# Editing an Antibody Against a CPCC Domain

The target is a cysteine-rich CPCC domain-containing protein from Bacillota.

Target sequence: MKYPCPCCGYLTMPVPAAEAIAYICPVCLWENDVFIKSADEPSDENHGMSLNEGRENYNRFGAVHKYELLVPRAPLKEEIPPKSGEFEED

Starting antibody Fv, numbered sequentially along each chain: VH: QVQLVESGGGSVQPGRSLRLSCEASGFTLSKDLMHWVRQPPGKGLEWVSSIYGSSSTAAYADSVKGRFTISRDNARNSLYLQMNSLRLEDTAFYYCAKAPSKDKSSLFRIDYWGQGTLVTVSS VL: QSVLTQPPSASGTPGQRVTISCSGSSSIIGILYVYWYQQLPGTAPKLLIYRDNNRPSGVPDRFSGSRSGTSASLAISGLRSEDEADYYCAAKNVFGVPQWVFGTGTKVTVL

Predicted complex (target, then binder):
């Protein structure tokens, strides 16, 4: 069973976000941070970027950070949630 | 008060198996990312495997993939490494390790280490 | 597998500054955080630097980390005899479930 990434919403994570220590989403490049309490709190694992900033960057640029040598992949068919725009997983 | 104690090391011939155990105390194993790291005598560190707390989801170094299996028993607060088809190059001290679970420093940092258990593979 | 390359040794006299480099592919060093470990003889490694340049509680401020391009560095200023140890850099290797890569290691000798 796969779980949604808090940043991009695709079902990329092998465990719930509360347990996905050090996981880096291959679709949006957000490093999961189990210590942030809100979407506006700076994430030390993401160089001080908040989850909301990461979401905005993903929507605009296709990744939370732009790197010349690091290319995110498109979500796999099975990673796309059944209902666009809704969070269905923990 | 976090303690990690490895056991199960010993001398074996190539092709044999060993099972390492790591008993944890001072914390509950069930939610932590746990690791095995090895160090051949007089040589550098090599990451072996990691496992998430609530699943069988694990990662392995290429050098051990298909031969080693990491597992955990949360009821016994223990981590295991099943080592099959052992080779001469598997000779090393094996450390059980975890990251801090409640510190905002790095979660993937390996901060708590056991004392190691020696595995010797020789003919 | 990716390799993080360090010089095999470094040395200095007490009070000097010693710098250890850590080099890898652009995908590792240029993007992901670098960590540093100290291993005193006969002991388990100890975390020295996390997320490039942060010190855990109890690590003296004479230890510092930095990054430039595809290279990371550990600096030891005010070198002391107790700093004689092996030093390893480390980083995550790939996306997804984390996989570590340790550097080749540097033995620091205090002359």
């Amino acid at each position: 069973m796969k779980y949604p990434c808090p940043c991009c919403g695709y079902l990329t994570m092998p465990v719930p976000a509360a347990e996905a220590i050090a996981y880096i989403c291959p679709v949006c490049l957000w490093e999961n941070d189990v210590f942030i309490k809100s979407a506006d709190e700076p994430s030390d694992e993401n160089h001080g970027m908040s989850l909301n900033e990461g979401r905005e960057n993903y929507n605009r640029f296709g990744a939370v950070h732009k790197y010349e040598l690091l290319v995110p992949r498109a979500p796999l068919k099975e990673e796309i949630p059944p209902k666009s725009g809704e969070f269905e997983e923990d | 008060q976090v303690q990690l104690v490895e056991s199960g090391g010993g001398s074996v011939q190539p092709g044999r198996s060993l099972r390492l155990s790591c008993e944890a105390s001072g914390f509950t194993l069930s939610k932590d990312l746990m690791h095995w790291v090895r160090q051949p005598p007089g040589k550098g560190l090599e990451w072996v495997s990691s496992i998430y707390g609530s699943s069988s989801t694990a990662a392995y170094a290429d050098s051990v993939k298909g031969r080693f299996t990491i597992s955990r028993d949360n009821a016994r607060n223990s981590l295991y490494l099943q080592m099959n088809s052992l080779r001469l190059e598997d000779t090393a001290f094996y450390y059980c390790a975890k990251a801090p679970s409640k510190d905002k420093s790095s979660l993937f940092r390996i901060d708590y280490w056991g004392q190691g258990t020696l595995v010797t593979v020789s003919s | 597998q990716s390799v993080l390359t360090q010089p095999p040794s470094a040395s200095g006299t007490p009070g000097q500054r010693v710098t250890i480099s850590c080099s890898g592919s652009s995908s590792i060093i240029g993007i992901l955080y670098v960590y540093w470990y100290q291993q005193l003889p006969g002991t388990a490694p100890k975390l020295l630097i996390y997320r490039d340049n942060n010190r855990p509680s109890g690590v003296p401020d004479r230890f510092s980390g930095s990054r430039s391009g595809t290279s990371a560095s550990l600096a030891i200023s005010g070198l002391r005899s107790e700093d004689e140890a092996d030093y390893y850099c480390a980083a995550k290797n790939v996306f997804g479930v984390p996989q570590w890569v340790f550097g080749t290691g540097t033995k620091v000798t205090v002359l």

All structures and effects on binding described here are computational predictions, not measurements.

## Design 1

Problem: Is predicted binding weaker or stronger with light-chain Ile31→Val?

Solution: Neither, so the running best stays. In CDR-L1, isoleucine lies against target Tyr67 and Leu70, while the shorter valine keeps only Leu70. Heavy-chain Leu107 also loses target Phe35. Both lost contacts appear dispensable.

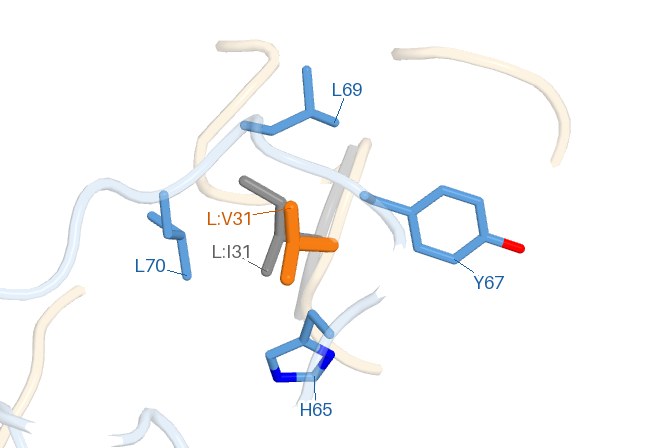
Light-chain Ile31→Val, with the old side chain gray, the new one orange, and target His65, Tyr67, Leu69 and Leu70 blue. These views use one predicted model apiece and draw its polar contacts as dashes; the discussion ignores those that don't recur across predictions.

## Design 2

Problem: Should we expect heavy-chain Leu107→Gly/Phe108→Tyr to be a downgrade from the running best?

Solution: No, a predicted upgrade, and both CDR-H3 edits carry forward. Glycine gives up leucine's packing against target Ile21 and Phe35. Where phenylalanine touched only target Ala22, tyrosine adds Ile21, Glu45 and the stretch from Asn32 to Phe35, hydrogen bonding to Asp33 and the backbones of Asn32 and Val34. Glycine may make room for the ring, but the two effects cannot be separated.

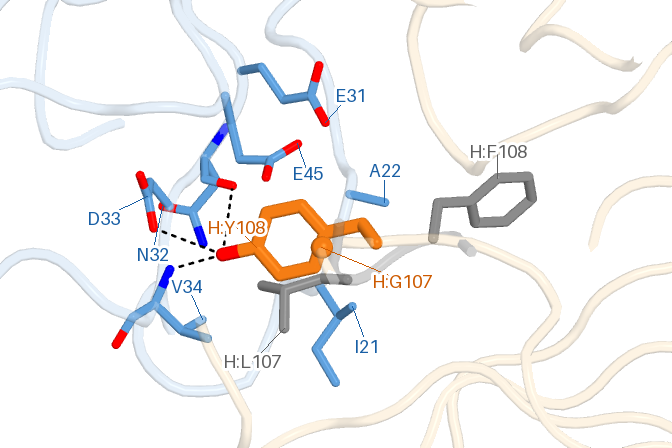
Heavy-chain Leu107→Gly/Phe108→Tyr with target Ile21, Ala22, Asn32, Asp33, Val34 and Glu45.

## Design 3

Problem: Assume light-chain Leu32→Phe is introduced. Is binding predicted to drop?

Solution: No, it is predicted to stay level, and leucine remains. Either side chain at this CDR-L1 position rests against target Ile24, and the larger ring finds no new partner.

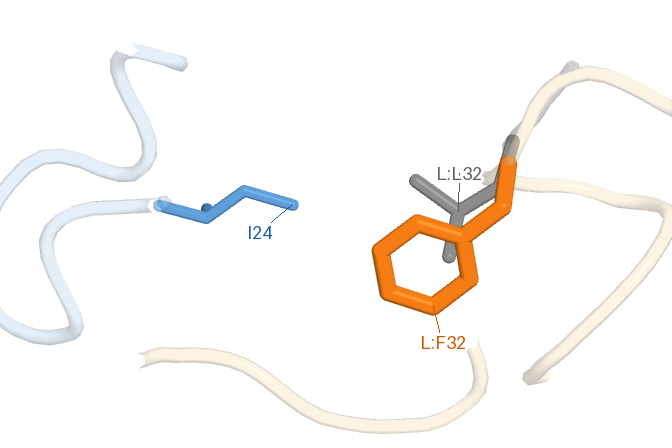
Light-chain Leu32→Phe with target Ile24.

## Design 4

Problem: Weaker or stronger in the prediction: the binder with light-chain Lys92→Arg?

Solution: Stronger, and it becomes the running best. This CDR-L3 residue trades a salt bridge with target Glu31 for a hydrogen bond to the target's Ala22 backbone and packing against Ile24. Arginine's longer reach and flat, hydrogen-donating tip plausibly suit this target strand.

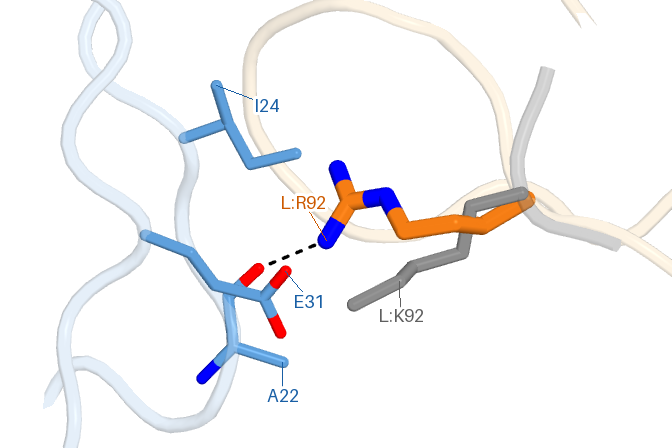
Light-chain Lys92→Arg with target Ala22, Ile24 and Glu31.

## Design 5

Problem: Is heavy-chain Lys104→Ser/Tyr108→Asn/Arg109→Gly with light-chain Gly30→Trp a predicted downgrade?

Solution: No, an upgrade, and all four edits are kept. Heavy-chain Ser104 still touches target Phe35 but lacks lysine's salt bridge to Glu41. Heavy-chain Asn108 gives up the ring's contacts with target Ile21 and Phe35, stays against Ala22 and Glu45, and hydrogen bonds to Glu31 and Glu45. Light-chain Arg92 gains packing with target Ala22 and a salt bridge to Glu31.

Heavy-chain 109 and light-chain 30 make no lasting contact before or after. No single edit can take the credit.

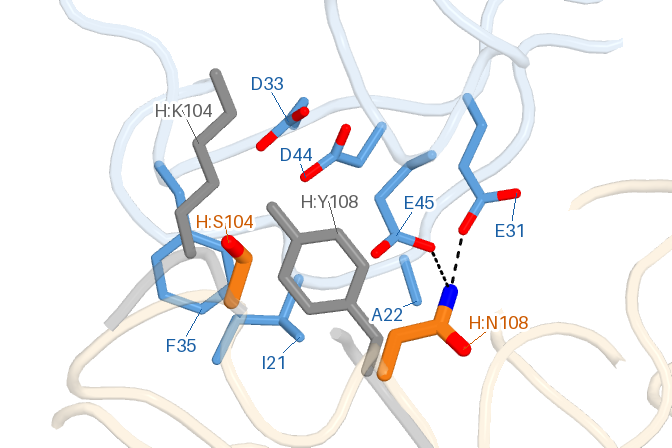
Heavy-chain Lys104→Ser/Tyr108→Asn with target Ala22, Glu31, Phe35, Asp44 and Glu45.

## Design 6

Problem: Suppose light-chain Gly96→Ile is made. Does predicted binding fall?

Solution: Yes, sharply, so glycine stays. In CDR-L3, it forms a backbone-to-backbone hydrogen bond with target Ile24. Isoleucine loses this without replacing it, and light-chain Arg92 also loses its packing against target Ile24. A branched side chain probably hinders the close approach of the backbones.

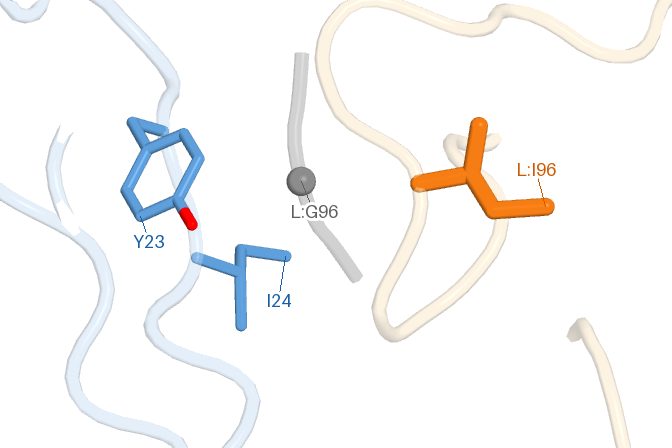
Light-chain Gly96→Ile with target Tyr23 and Ile24.

## Design 7

Problem: Does light-chain Gly96→Phe make modelled binding weaker or stronger?

Solution: Weaker, and the edit is dropped. Phenylalanine only grazes target Ile24, without the backbone bond. Light-chain Pro98 gains target Tyr23, while light-chain Phe95 loses target Pro26. The ring seems to unsettle the loop's fit.

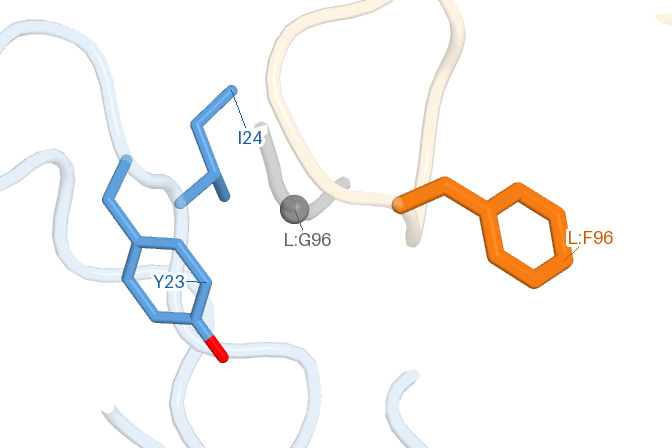
Light-chain Gly96→Phe with target Tyr23 and Ile24.

## Design 8

Problem: Should heavy-chain Ser54→Val/Asp103→Trp count as a predicted downgrade?

Solution: Yes, and neither edit is kept. In CDR-H2, serine hydrogen bonds to target Glu19, whereas valine, lacking a hydroxyl, merely brushes Val15 and Glu19. In CDR-H3, tryptophan loses aspartate's faint contact with target Phe35. Heavy-chain Lys102 replaces Ser104 against that ring, and light-chain Arg92 stops packing against target Ala22. The missing hydrogen bond is a plausible cause, though it is not isolated.

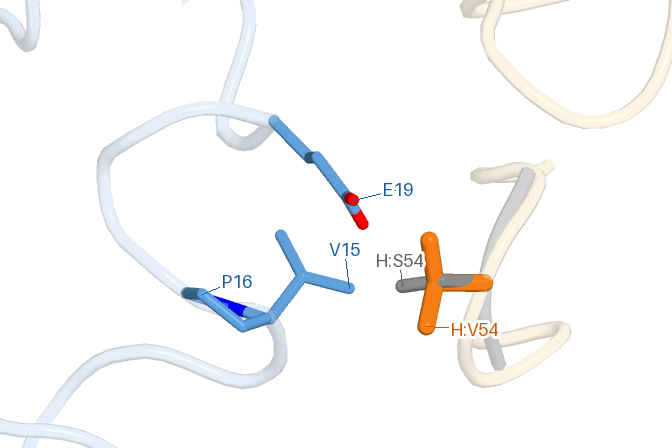
Heavy-chain Ser54→Val with target Val15, Pro16 and Glu19.

## Design 9

Problem: With heavy-chain Thr57→Tyr in place, is binding predicted to drop?

Solution: No, it is predicted to rise, giving a new running best. Both residues lie against target Pro14, but aromatic rings often stack well on proline. Nearby in CDR-H2, heavy-chain Gly53 and Ser54 gain hydrogen bonds from their backbones to target Glu19, suggesting a better-seated loop. The gain comes despite light-chain Arg92 losing its packing with target Ala22 and its salt bridge to Glu31.

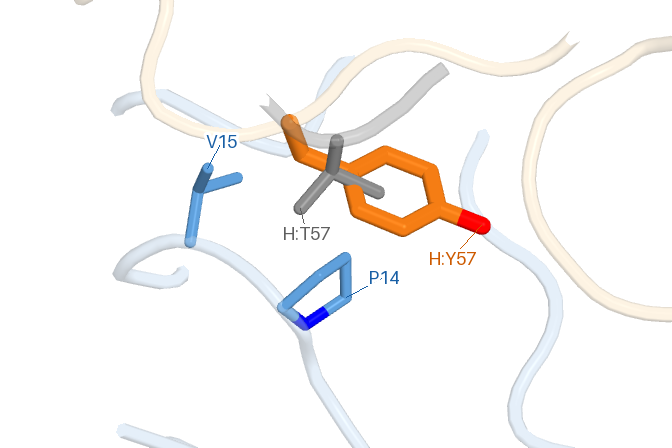
Heavy-chain Thr57→Tyr with target Pro14 and Val15.

## Design 10

Problem: Do the predictions make heavy-chain Ser56→Asn/Tyr57→Leu with light-chain Ser26→Asn/Arg92→Ser a downgrade?

Solution: Yes, a large one, and the running best stands. Light-chain Ser92 loses arginine's hold on target Ala22 and Ile24, while light-chain 26 has no stable contact either way. Heavy-chain Leu57 keeps target Pro14, but heavy-chain Asn56 loses serine's glancing contacts. Target Glu19 also loses its packing with heavy-chain Tyr52 and its bonds to the heavy-chain Gly53 and Ser54 backbones. Losses on both chains may contribute.

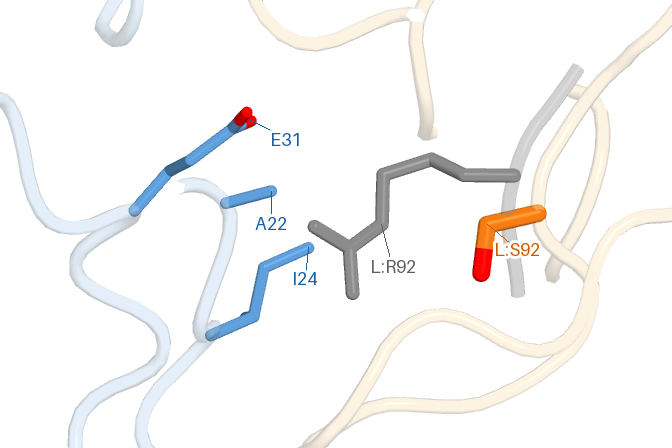
Light-chain Arg92→Ser with target Ala22, Ile24 and Glu31.

## Design 11

Problem: Assume heavy-chain Asn108→Phe is introduced. Is binding expected to fall?

Solution: No, it is expected to hold level, and asparagine stays. Phenylalanine forfeits the hydrogen bonds to target Glu31 and Glu45 but adds packing against Ile21, Asp33, Val34 and Phe35. This partly acidic, partly hydrophobic patch apparently accepts either kind of partner.

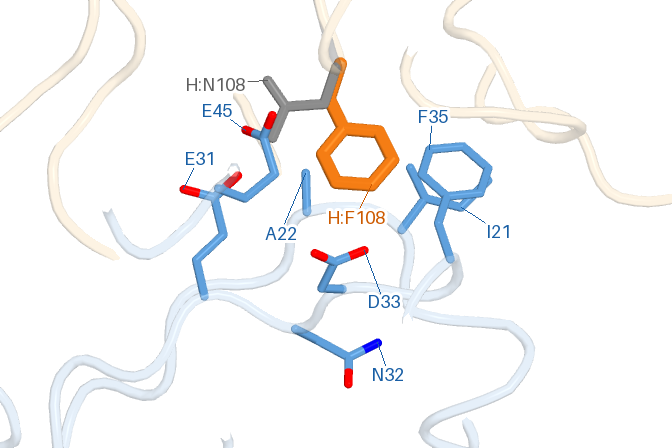
Heavy-chain Asn108→Phe with target Ile21, Ala22, Glu31, Asp33, Phe35 and Glu45.

## Design 12

Problem: Weaker or stronger, as modelled: the binder with light-chain Ile31→Leu?

Solution: Neither, so isoleucine is retained. Leucine preserves the packing against target Leu70. The hydrogen bond from this position's backbone to target His47 disappears at no evident cost.

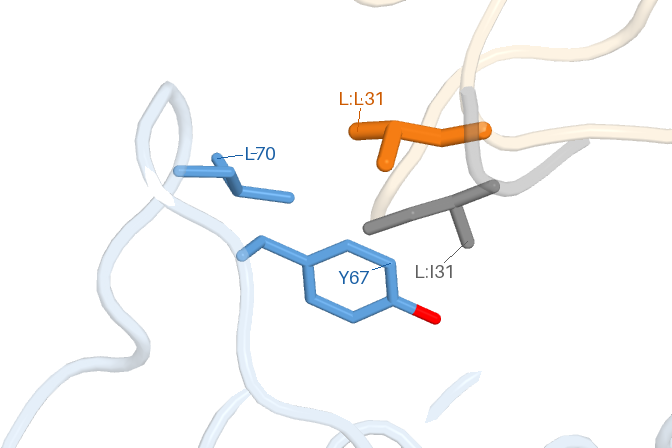
Light-chain Ile31→Leu with target Tyr67 and Leu70.

## Design 13

Problem: Is heavy-chain Ser104→Ala with light-chain Ile31→Thr/Asn93→Arg/Phe95→Met a predicted step down?

Solution: Yes, and all four are discarded. Heavy-chain Ala104 keeps target Phe35 but loses the hydrogen bond that serine now makes to target Asp44. Light-chain Thr31 loses the bond to target His47 and adds Glu68 alongside Leu70. Light-chain Arg93 loses a faint touch on target Ile24, and light-chain Met95 exchanges target Leu70 for Ile24 while keeping Pro26 and Leu29. Which change matters most is unresolved.

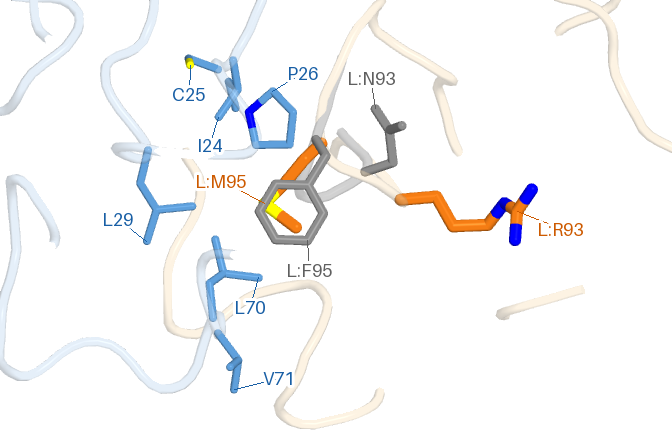
Light-chain Asn93→Arg/Phe95→Met with target Ile24, Pro26, Leu29 and Leu70.

## Design 14

Problem: If light-chain Gly96→Trp is introduced, does computed binding drop?

Solution: Yes, and glycine remains. The backbone bond to target Ile24 vanishes, light-chain Phe95 loses target Pro26 and Leu29, and light-chain Pro98 loses target Ala22. As with isoleucine and phenylalanine, bulk here appears to disturb neighbouring contacts too.

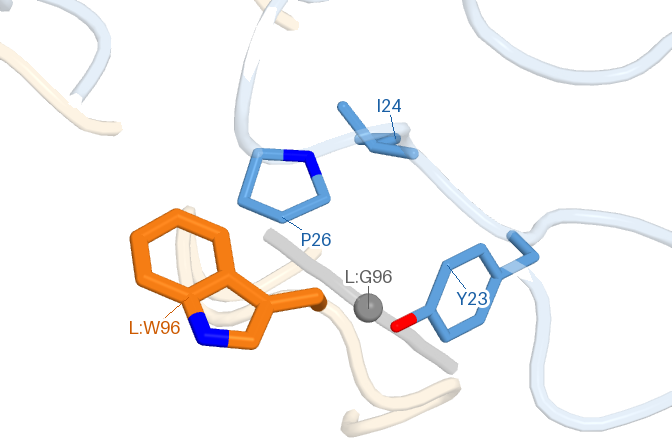
Light-chain Gly96→Trp with target Tyr23, Ile24 and Pro26.

## Design 15

Problem: Is predicted binding weaker or stronger with heavy-chain Tyr52→Asn/Asn108→Ala and light-chain Trp30→Val/Gly96→Trp?

Solution: Much weaker, and nothing carries forward. The antibody cannot be placed reliably on the target, so its new contacts are unknown. In the running best, heavy-chain Tyr52 in CDR-H2 covers target Val15, Glu19, Ala20, Ile21 and Tyr23 and hydrogen bonds to the Ile21 backbone. Removing that ring and the heavy-chain Asn108 amide may compound the penalty already seen for light-chain Trp96.

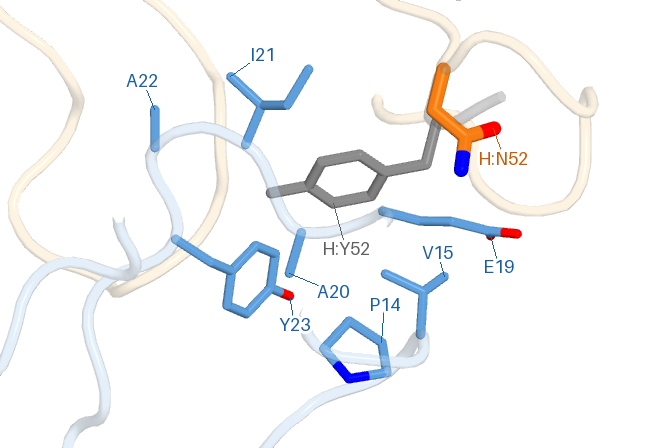
Heavy-chain Tyr52→Asn with target Val15, Glu19, Ala20, Ile21 and Tyr23.

## Design 16

Problem: Should we expect a downgrade from heavy-chain Gly109→Ala with light-chain Asn93→Asp/Phe95→Tyr/Gly96→Phe?

Solution: Yes, a downgrade is predicted, and the running best stays. Light-chain Asp93 and Phe96 both lose contact with target Ile24. Light-chain Tyr95 keeps only target Leu70, and light-chain Pro98 leaves target Ala22. Heavy-chain 109 remains unengaged. Light-chain Trp30 gains target Leu69 and light-chain Arg92 regains its salt bridge to target Glu31, but these evidently do not compensate. Light-chain Phe96, unfavorable alone, is the leading suspect.

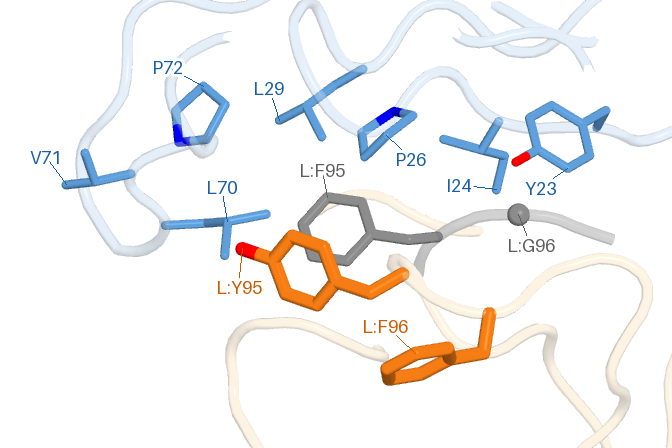
Light-chain Phe95→Tyr/Gly96→Phe with target Ile24, Pro26, Leu29 and Leu70.

## Design 17

Problem: Suppose light-chain Trp30→Gly/Phe95→Tyr is introduced. Is binding predicted to drop?

Solution: No, it is predicted to stay level, and neither edit is adopted. With light-chain Gly96 intact, tyrosine keeps the ring's contacts with target Pro26, Leu29 and Leu70 and adds a hydrogen bond to the Val71 backbone. Light-chain 30 has no lasting contact either way. Heavy-chain Gly53 and Ser54 lose their backbone bonds to target Glu19, a change the local contacts do not explain.

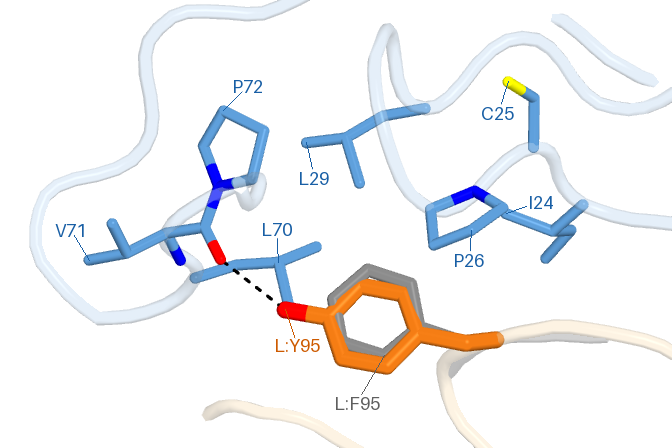
Light-chain Phe95→Tyr with target Pro26, Leu29, Leu70 and Val71.

## The overall best

Design 9 is the overall best, with a confidently modelled interface and far better predicted binding than the start. It carries heavy-chain Thr57→Tyr/Lys104→Ser/Leu107→Gly/Phe108→Asn/Arg109→Gly and light-chain Gly30→Trp/Lys92→Arg.

Final sequence: VH: QVQLVESGGGSVQPGRSLRLSCEASGFTLSKDLMHWVRQPPGKGLEWVSSIYGSSSYAAYADSVKGRFTISRDNARNSLYLQMNSLRLEDTAFYYCAKAPSKDSSSGNGIDYWGQGTLVTVSS VL: QSVLTQPPSASGTPGQRVTISCSGSSSIIWILYVYWYQQLPGTAPKLLIYRDNNRPSGVPDRFSGSRSGTSASLAISGLRSEDEADYYCAARNVFGVPQWVFGTGTKVTVL

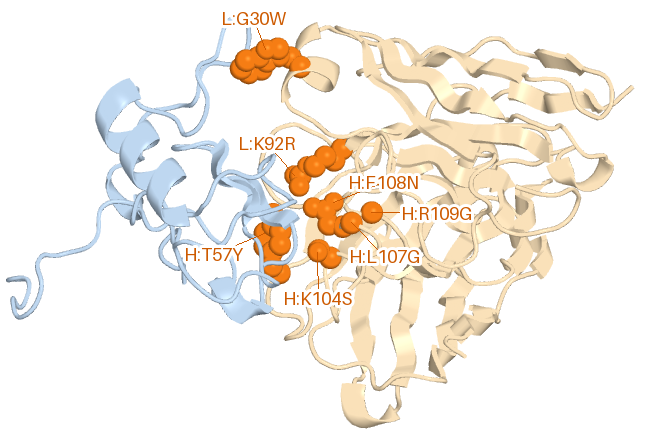
The final complex, with the target pale blue, the binder pale orange, and side chains that differ from the start as orange spheres.

## What this target wants

The predictions favor a close fit between CDR-L3 and the target strand from Ala22 to Ile24. That means glycine at light-chain 96 for backbone pairing, and arginine over lysine at light-chain 92. An aromatic ring at light-chain 95 suits target Pro26, Leu29 and Leu70.

In CDR-H2, they favor heavy-chain Tyr57 against target Pro14. Heavy-chain Tyr52 and Ser54 also look worth keeping around target Glu19, although neither is edited alone. In CDR-H3, the favored combination has small residues at heavy-chain 104, 107 and 109, with asparagine or phenylalanine serving about equally at 108.

Light-chain Tyr33 and Arg51 engage the target loop bearing Asp44, Glu45 and His47 through hydrogen bonds and salt bridges, though their importance is untested. Light-chain 31 and 32 tolerate the hydrophobic swaps tried, without benefit.

The predictions argue most clearly against bulk at light-chain 96 and, less directly, against edits that strip away hydrogen bonds to target Glu19 or the Ala22 backbone.